The target is an alcohol dehydrogenase catalytic domain-containing protein from Bacillales.

Target sequence: MRAAIYTSYGPPEVLVVKDVELPYIKDDDRVLISVHSAPMNALDYLYRKGYLPARLDNGLKKPKNFILGIDVAGTIEAVGKNVQRFKVGEHVFGSCFGSHSEYVISRENFLSHKPKNVTFEEAAAIPCAGQTALQALRDVAQG

Starting minibinder sequence: SKKKLKKAVEAFFKFEEKKFEKVFKKLYKRNKGDLEAYEDIVSYIFNAEKRRYNAAIEEDFPDPSDQKFLKELMDKALDKMAKKILKDAKKNS

This is the structural model for those sequences.
């Protein structure tokens, strides 16, 4: 699949589009999403630049997870064994890791059905950086 | 400290306020002939946000007392944002 990857931390020029392996569902509570819309978020900049909290999470010297994007809207391509809320072909939006690609894995509980009268672009643009916000709150609570 | 957490949540929603307003302004324009439909969209989306935040809290904070505090705090902040968005729509109708 085509993805925007970064193999080193740094300025926007570290991002390159390459063919990578398709992600597959390893855990029974995951879904595979065909990406329609995935905006750039402030956290994506922090991870690309490699600020210390991002490096502690994703690798001190180089990123372990090469694909950015924490917001997505798209179509369910596959569902894990225990997924109850979604079926293949349904439109969804929510949170993930790695939506700057053709496909992304997410968790059932981080997704909702996209309303028919909302576009994919509008749904993906809603601030759904809940994991990002809670990571920042966790750092404050620990610090 | 619970005081630091409250300030962090308030700061986060103040930072994100413009992003919420930008998205819902576009949605309002597409639904301006049907305020009830717009209000239903706003309700649906903010309930979806609550689901995501609650799931993230359950994953990241194992202490049930911390979970309860954070869920109430985030729900309150989301409700405040939703009320503001709906109030702005009624002013323009």
């Amino acid at each position: 699949m085509r993805a925007a990857i970064y193999t080193s931390y740094g300025p926007p020029e570290v991002l390159v589009v390459k063919d990578v392996e398709l992600p597959y569902i390893k855990d029974d509570d995951r879904v595979l999403i065909s990406v329609h819309s995935a905006p750039m978020n402030a956290l994506d900049y922090l991870y690309r630049k490699g600020y210390l909290p991002a490096r502690l999470d994703n690798g001190l010297k180089k990123p372990k997870n090469f694909i950015l994007g924490i917001d997505v809207a798209g179509t369910i391509e596959a569902v894990g064994k225990n997924v109850q809320r979604f079926k293949v072909g349904e439109h969804v939006f929510g949170s993930c890791f790695g939506s700057h690609s053709e496909y992304v894995i997410s968790r059932e509980n981080f997704l909702s059905h996209k309303p028919k009268n909302v576009t994919f672009e509008e749904a993906a643009a809603i601030p759904c950086a809940g994991q990002t916000a809670l990571q920042a709150l966790r750092d404050v609570a620990q610090g | 400290s619970k005081k630091k957490l409250k300030k962090a949540v308030e700061a986060f929603f103040k930072f994100e306020e413009k992003k919420f307003e930008k998205v819902f302004k576009k949605l309002y324009k597409r639904n301006k002939g049907d305020l009830e439909a717009y209000e239903d969209i706003v309700s649906y989306i903010f309930n979806a946000e609550k689901r995501r935040y609650n799931a993230a809290i359950e994953e990241d904070f194992p202490d049930p007392s911390d979970q309860k505090f954070l869920k109430e705090l985030m729900d309150k902040a989301l409700d405040k944002m939703a009320k503001k968005i709906l109030k702005d729509a009624k002013k323009n109708s």

All structures were predicted, and every effect on binding was computed from them rather than measured.

The first round tested L27A, which underperformed the starting design in silico. Leu27, in the binder's first helix, had rested against the target's Val118 and Glu122, whereas alanine only grazed Glu122. The binder's Lys19 and Phe20 also lost contact with target Pro127. The methyl group was probably too short to cover this patch, and Leu27 was retained.

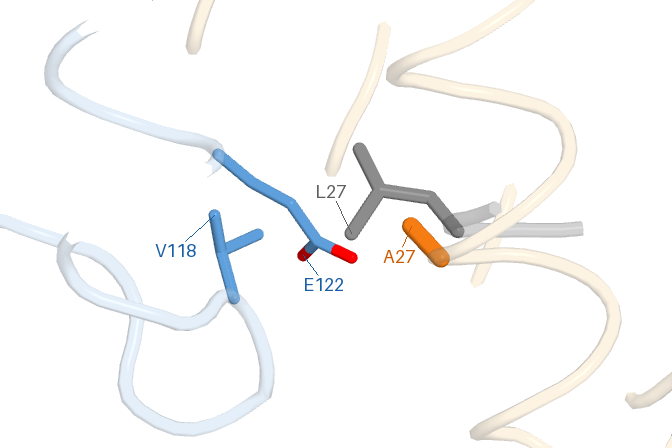
L27A beside target Val118 and Glu122, with the old side chain in gray, the new one in orange and target residues in blue. These views use one predicted model apiece and draw its polar contacts as dashes; the text follows the consensus of the predictions, so the two can differ.

The second round combined K26V+A48G, and predicted affinity fell. Valine at binder position 26 lay against target Glu122, which lysine had hardly reached, but it removed a positive charge near that acid. In the second helix, Ala48 had contacted target Phe93, while glycine merely brushed Ser112. Either mutation could have been responsible, and the pair was dropped.

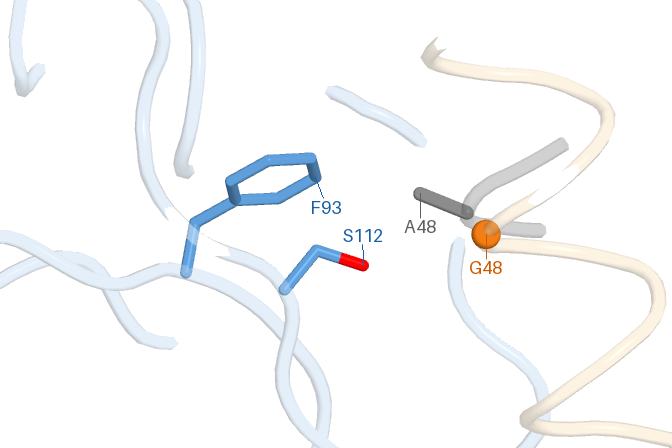
A48G with target Phe93 and Ser112.

R52I, in the third round, was predicted to bind better than the starting design. Arg52, in the binder's second helix, had lain against the target's Gly94, Phe110 and Cys128 without forming a salt bridge. Isoleucine met Phe110 and Leu111, and a compact hydrocarbon plausibly suited these nonpolar neighbors better than a charged group did. The binder's Arg51 also gained hydrogen bonds to target Ser112 and the Leu111 backbone, and its Tyr53 gained one to the Pro127 backbone. This became the best design so far.

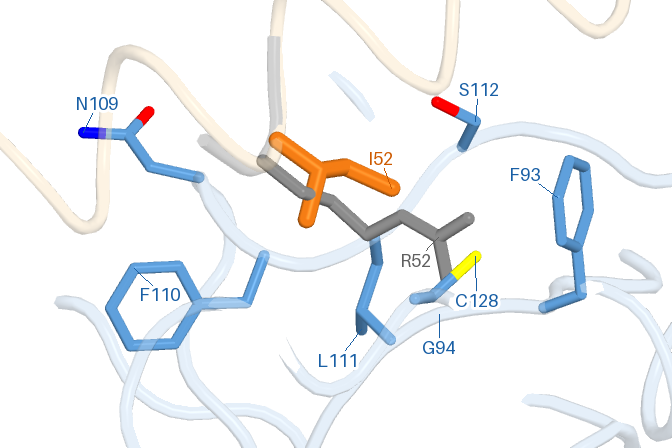
R52I among target residues including Gly94, Phe110, Leu111 and Cys128.

In the fourth round, V23N+I41L was inferior by the score to the R52I design. Binder Val23 had contacted the target's Glu122 and Ala125; asparagine kept only Ala125, adding a hydrogen bond to its backbone. Leucine at binder position 41 extended the contact from target Asn117 to Pro115 and Val118. The cost of shielding a polar amide from water may have outweighed these gains, although the mutations were not tested separately.

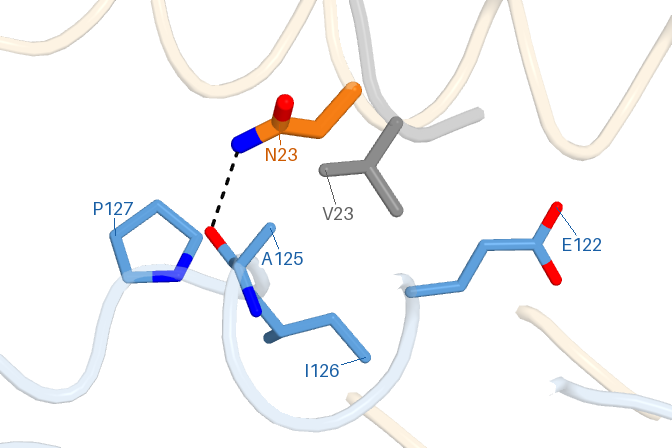
V23N near target Glu122, Ala125, Ile126 and Pro127.

With I45S in the fifth round, predicted affinity fell sharply. Ile45, in the binder's second helix, had packed against target Ile126, which serine scarcely reached. Binder Glu49 lost its contact with the same residue, and Arg51 lost its bonds to target Leu111 and Ser112. So large an effect from one mutation suggested that hydrophobic cover over Ile126 helped to seat the whole helix.

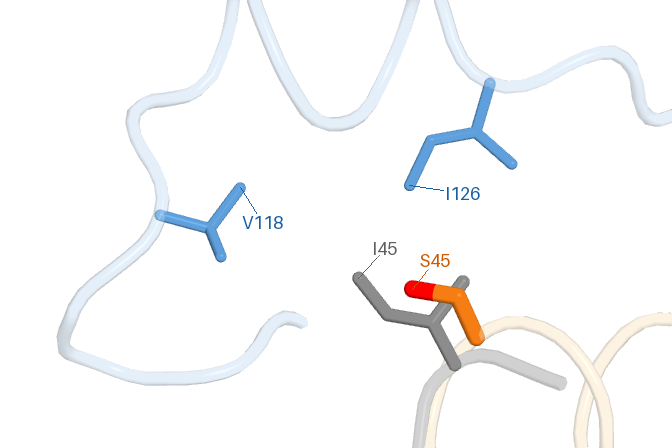
I45S with target Val118 and Ile126.

The sixth round introduced R30H, which underperformed the best design so far in silico. From the binder's first helix, Arg30 had formed both a salt bridge with target Glu122 and a hydrogen bond to the Asn117 backbone. Histidine still touched Glu122 and hydrogen-bonded to it, but reproduced neither original interaction. Being shorter and usually neutral, it was probably a poor substitute for a guanidinium group that could serve two partners.

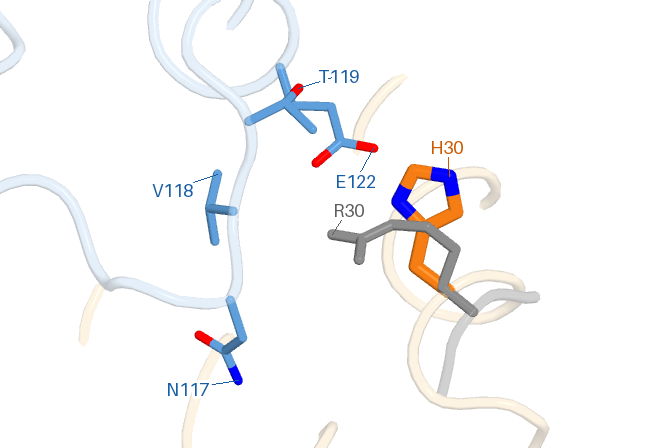
R30H near target Asn117, Val118, Thr119 and Glu122.

E16A+R51I followed in the seventh round and was predicted to bind far worse. Binder Glu16 had rested on target Pro127, whereas alanine made no lasting contact. Arg51, despite lying near the like charge of target Arg85, had hydrogen-bonded to Ser112 and the backbones of Asn109 and Leu111. Isoleucine could form none of those bonds and only skimmed Asn109. A nonpolar group may have been ill suited to this polar patch, but its share of the loss could not be separated from that of E16A.

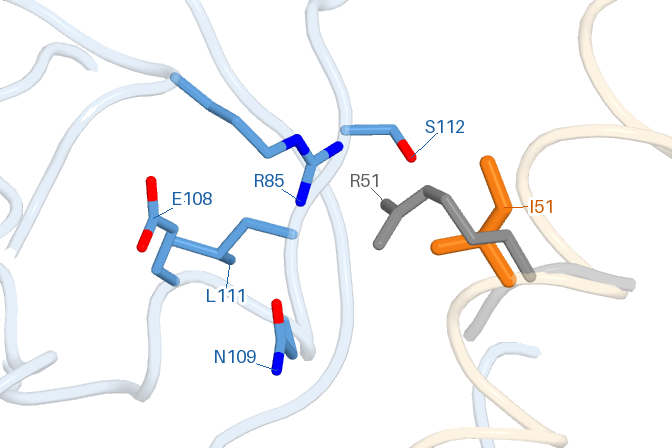
R51I near target Arg85, Asn109, Leu111 and Ser112.

In the eighth round, E16K lowered predicted affinity. The lysine, in the binder's first helix, exchanged glutamate's contact with target Pro127 for one with Cys128 and a hydrogen bond to the Ile126 backbone. Meanwhile, binder Lys19 left Pro127, and both Arg51 and Ile52 lost their interactions with target Leu111. The charge reversal may have disturbed the surrounding fit more than its new bond could repay, so Glu16 stayed.

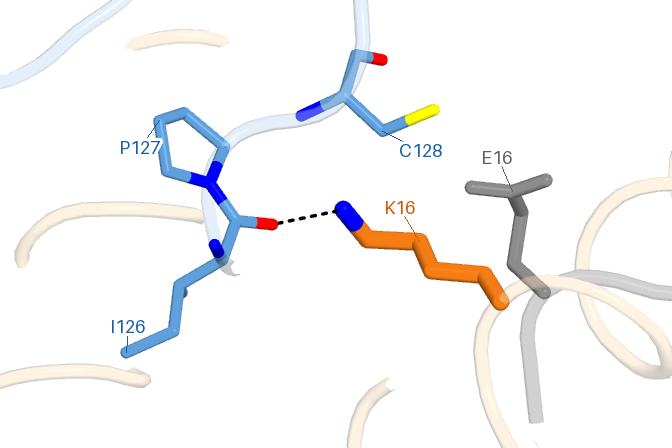
E16K beside target Ile126, Pro127 and Cys128.

The ninth round paired R51N+D60Y and left predicted affinity about unchanged. Asparagine at binder position 51 gave up arginine's hydrogen bonds, but also removed the positive charge beside target Arg85. At the end of the second helix, Asp60 had bonded through its backbone to target Arg138; tyrosine instead lay across Gln131, Gln135 and Arg138. Gains and losses may have canceled, and neither mutation was carried forward.

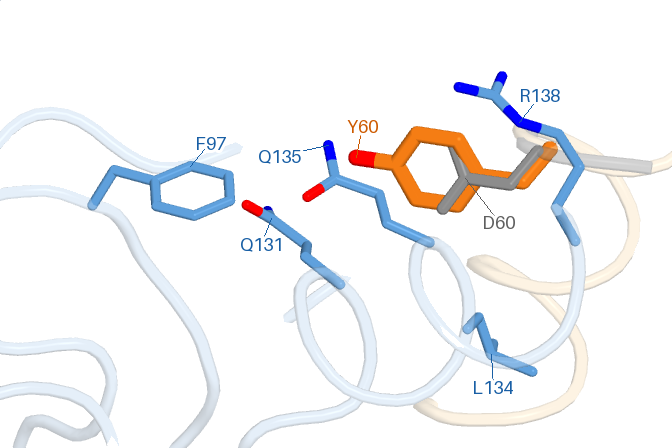
D60Y near target Gln131, Leu134, Gln135 and Arg138.

F13M+L27I, tested in the tenth round, outperformed the R52I design in silico. Neither phenylalanine nor methionine at binder position 13 made a persistent target contact, and Ile27 touched the same Val118 and Glu122 as leucine had. Nearby, binder Val23 regained a contact with target Ile126. A subtle repacking of the first helix was possible, but the contacts did not clearly explain the gain or assign it to either mutation. Both joined R52I in the best design so far.

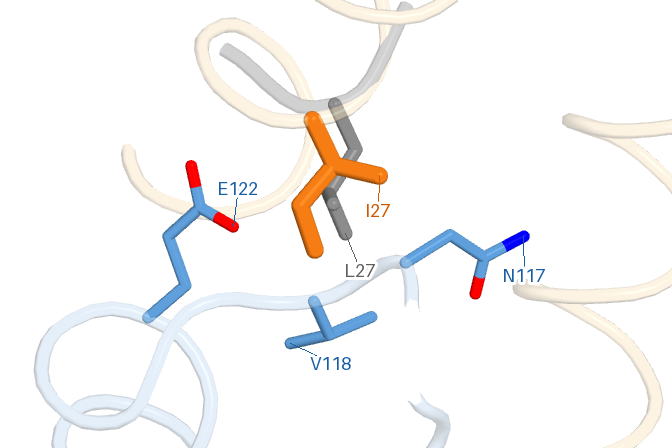
L27I with target Asn117, Val118 and Glu122.

The eleventh round brought R30K+Y44D, which was inferior by the score to that design. Lysine at binder position 30 preserved the salt bridge with target Glu122 but, like histidine earlier, lacked the bond to Asn117. Binder Tyr44 had hydrogen-bonded to the target's His113 backbone and rested on Pro115, whereas the short, charged aspartate had no stable partner. Arg51 lost its hydrogen bonds as well. Shortened reach at either mutated position could have contributed.

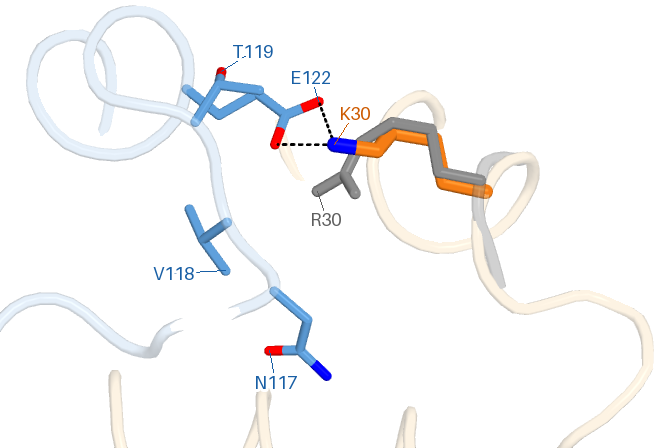
R30K near target Asn117, Val118, Thr119 and Glu122.

In the twelfth round, A56L+F61H performed about as well in silico as the best design so far. Binder Ala56 had touched target Gln131, while the larger leucine reached Ser95, Phe110 and Gly130. In the loop after the second helix, Phe61 had covered target Gln131, Gln135 and Arg138, but histidine only grazed Leu134. Added packing at one position may have offset its loss at the other, and the pair was not kept.

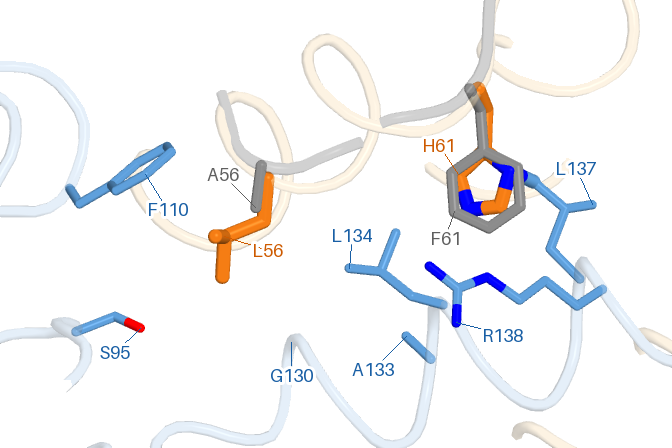
A56L+F61H among target residues including Ser95, Phe110, Gly130, Leu134 and Arg138.

A56V+F61L changed the same binder positions in the thirteenth round and was predicted to bind worse. Val56 contacted the target's Phe110, Gly130 and Leu134, and Leu61 traded the three partners of phenylalanine for Leu137 alone. Contacts of the first helix shifted too: binder Phe12 moved from target Ala133 to Thr132, and Lys19 lost a hydrogen bond to Asn41. Valine, which is less favorable in helices than alanine or leucine, may have compensated poorly for the missing ring.

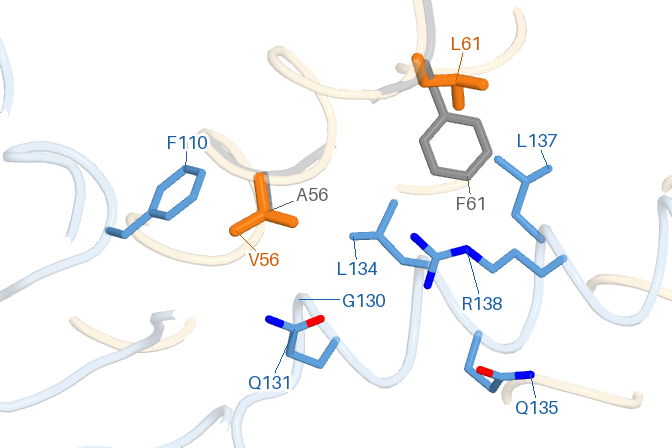
A56V+F61L among target residues including Phe110, Gly130, Leu134, Leu137 and Arg138.

For R51Q+D60L, in the fourteenth round, predicted affinity held roughly level. Glutamine at binder position 51 kept the bonds to the target's Asn109 and Leu111 backbones, lost the one to Ser112, and turned the like-charge encounter with Arg85 into a hydrogen bond. Leu60 gave up aspartate's hydrogen bond to target Gln131, but lay against Gln131, Leu134 and Gln135 and bonded through its backbone to Arg138. The contacts looked favorable and did not explain the absence of a gain. Neither mutation was adopted.

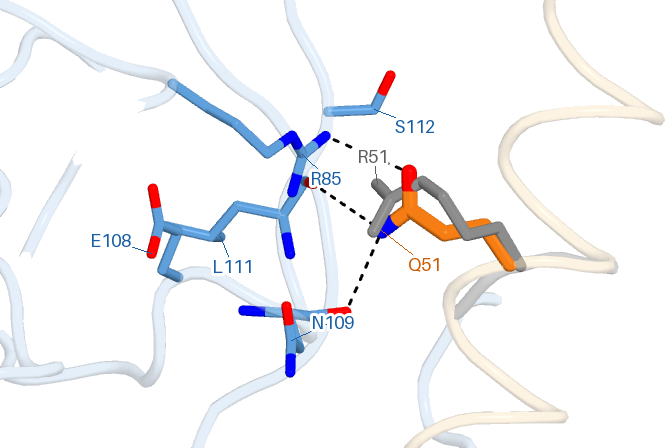
R51Q near target Arg85, Asn109, Leu111 and Ser112.

The fifteenth round tested Y44H+A48I, which underperformed by a wide margin in silico. Histidine at binder position 44 stayed on target Pro115 but lost tyrosine's bond to the His113 backbone. Ile48 pressed against target Phe93 and Ser112, which alanine had only brushed, while the binder's Arg51, Ile52 and Ala56 each lost an interaction. The added bulk may have propped the second helix away from the target, although the missing tyrosine bond could also have mattered.

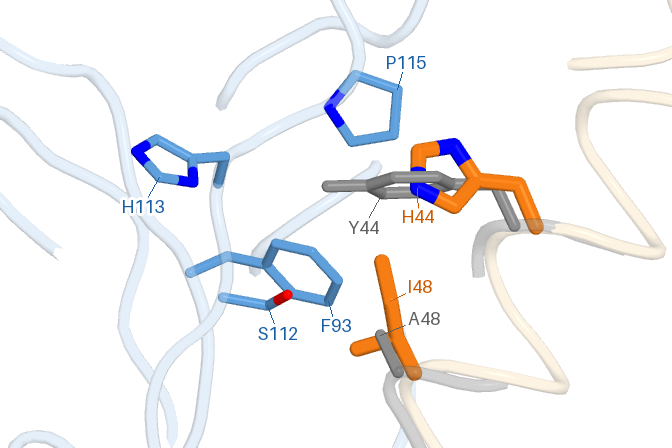
Y44H+A48I with target Phe93, Ser112, His113 and Pro115.

In the sixteenth round, A48G+D60V was superior by the score to the best design so far. Binder Val60 replaced aspartate's hydrogen bond to target Gln131 with packing against Gln131, Leu134, Gln135 and Arg138, plus a backbone bond to Arg138. Gly48 only skimmed target Ser112, but binder Tyr44 gained contact with His113 and Ile45 with Phe93, perhaps because the helix could settle closer. Since A48G had also appeared in an underperforming pair, and other hydrophobic residues at position 60 in neutral pairs, neither mutation could be credited alone. Both were kept.

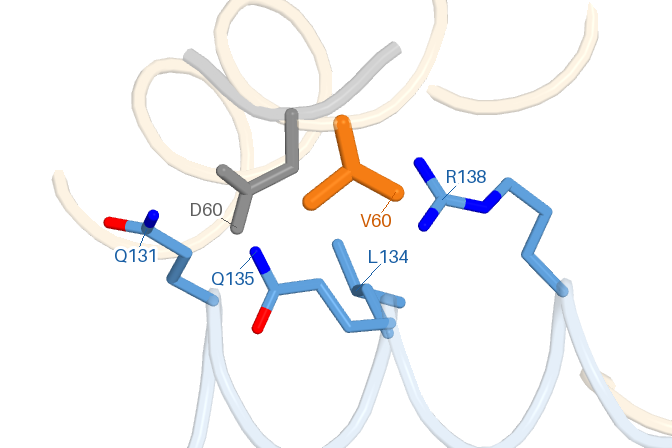
D60V with target Gln131, Leu134, Gln135 and Arg138.

The resulting design, carrying F13M+L27I+A48G+R52I+D60V, was the best overall. It was predicted to bind far better than the starting design, and its interface was modelled with confidence.

Final sequence: SKKKLKKAVEAFMKFEEKKFEKVFKKIYKRNKGDLEAYEDIVSYIFNGEKRIYNAAIEEVFPDPSDQKFLKELMDKALDKMAKKILKDAKKNS

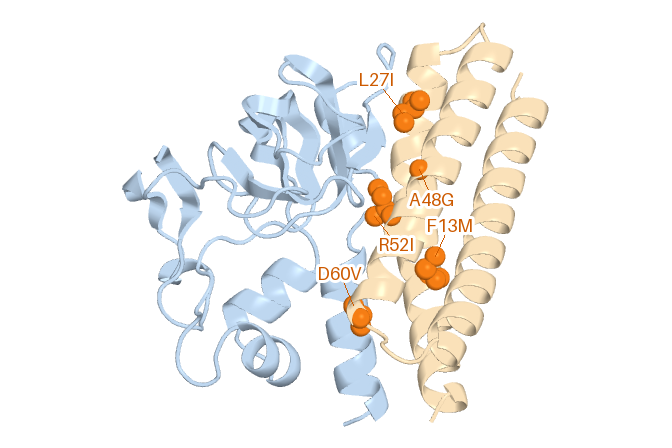
The final complex, with the target in pale blue, the binder in pale orange and side chains that differ from the start as orange spheres.

Taken together, the predictions favored a binder that covered the target's nonpolar patches with branched hydrophobic side chains. The clearest evidence came from single mutations: isoleucine at binder position 45 against target Ile126, isoleucine at 52 against Phe110 and Leu111, and a residue larger than alanine at 27 against Val118 and Glu122. Paired mutations gave weaker support to valine at 23, valine at 60 beside target Leu134, and a small residue at 48.

At the polar sites, the predictions favored arginine at binder position 30, spanning target Glu122 and Asn117, and glutamate over lysine at 16. Tyrosine at 44, reaching the target's His113 backbone, and a polar side chain at 51 also appeared preferable, though these were varied only in pairs. The changes to avoid, by the same predictions, were shrinking positions 27 or 45, returning arginine to 52 and shortening Arg30, and, less certainly, removing Tyr44, adding bulk at 48 or placing a hydrocarbon at 51.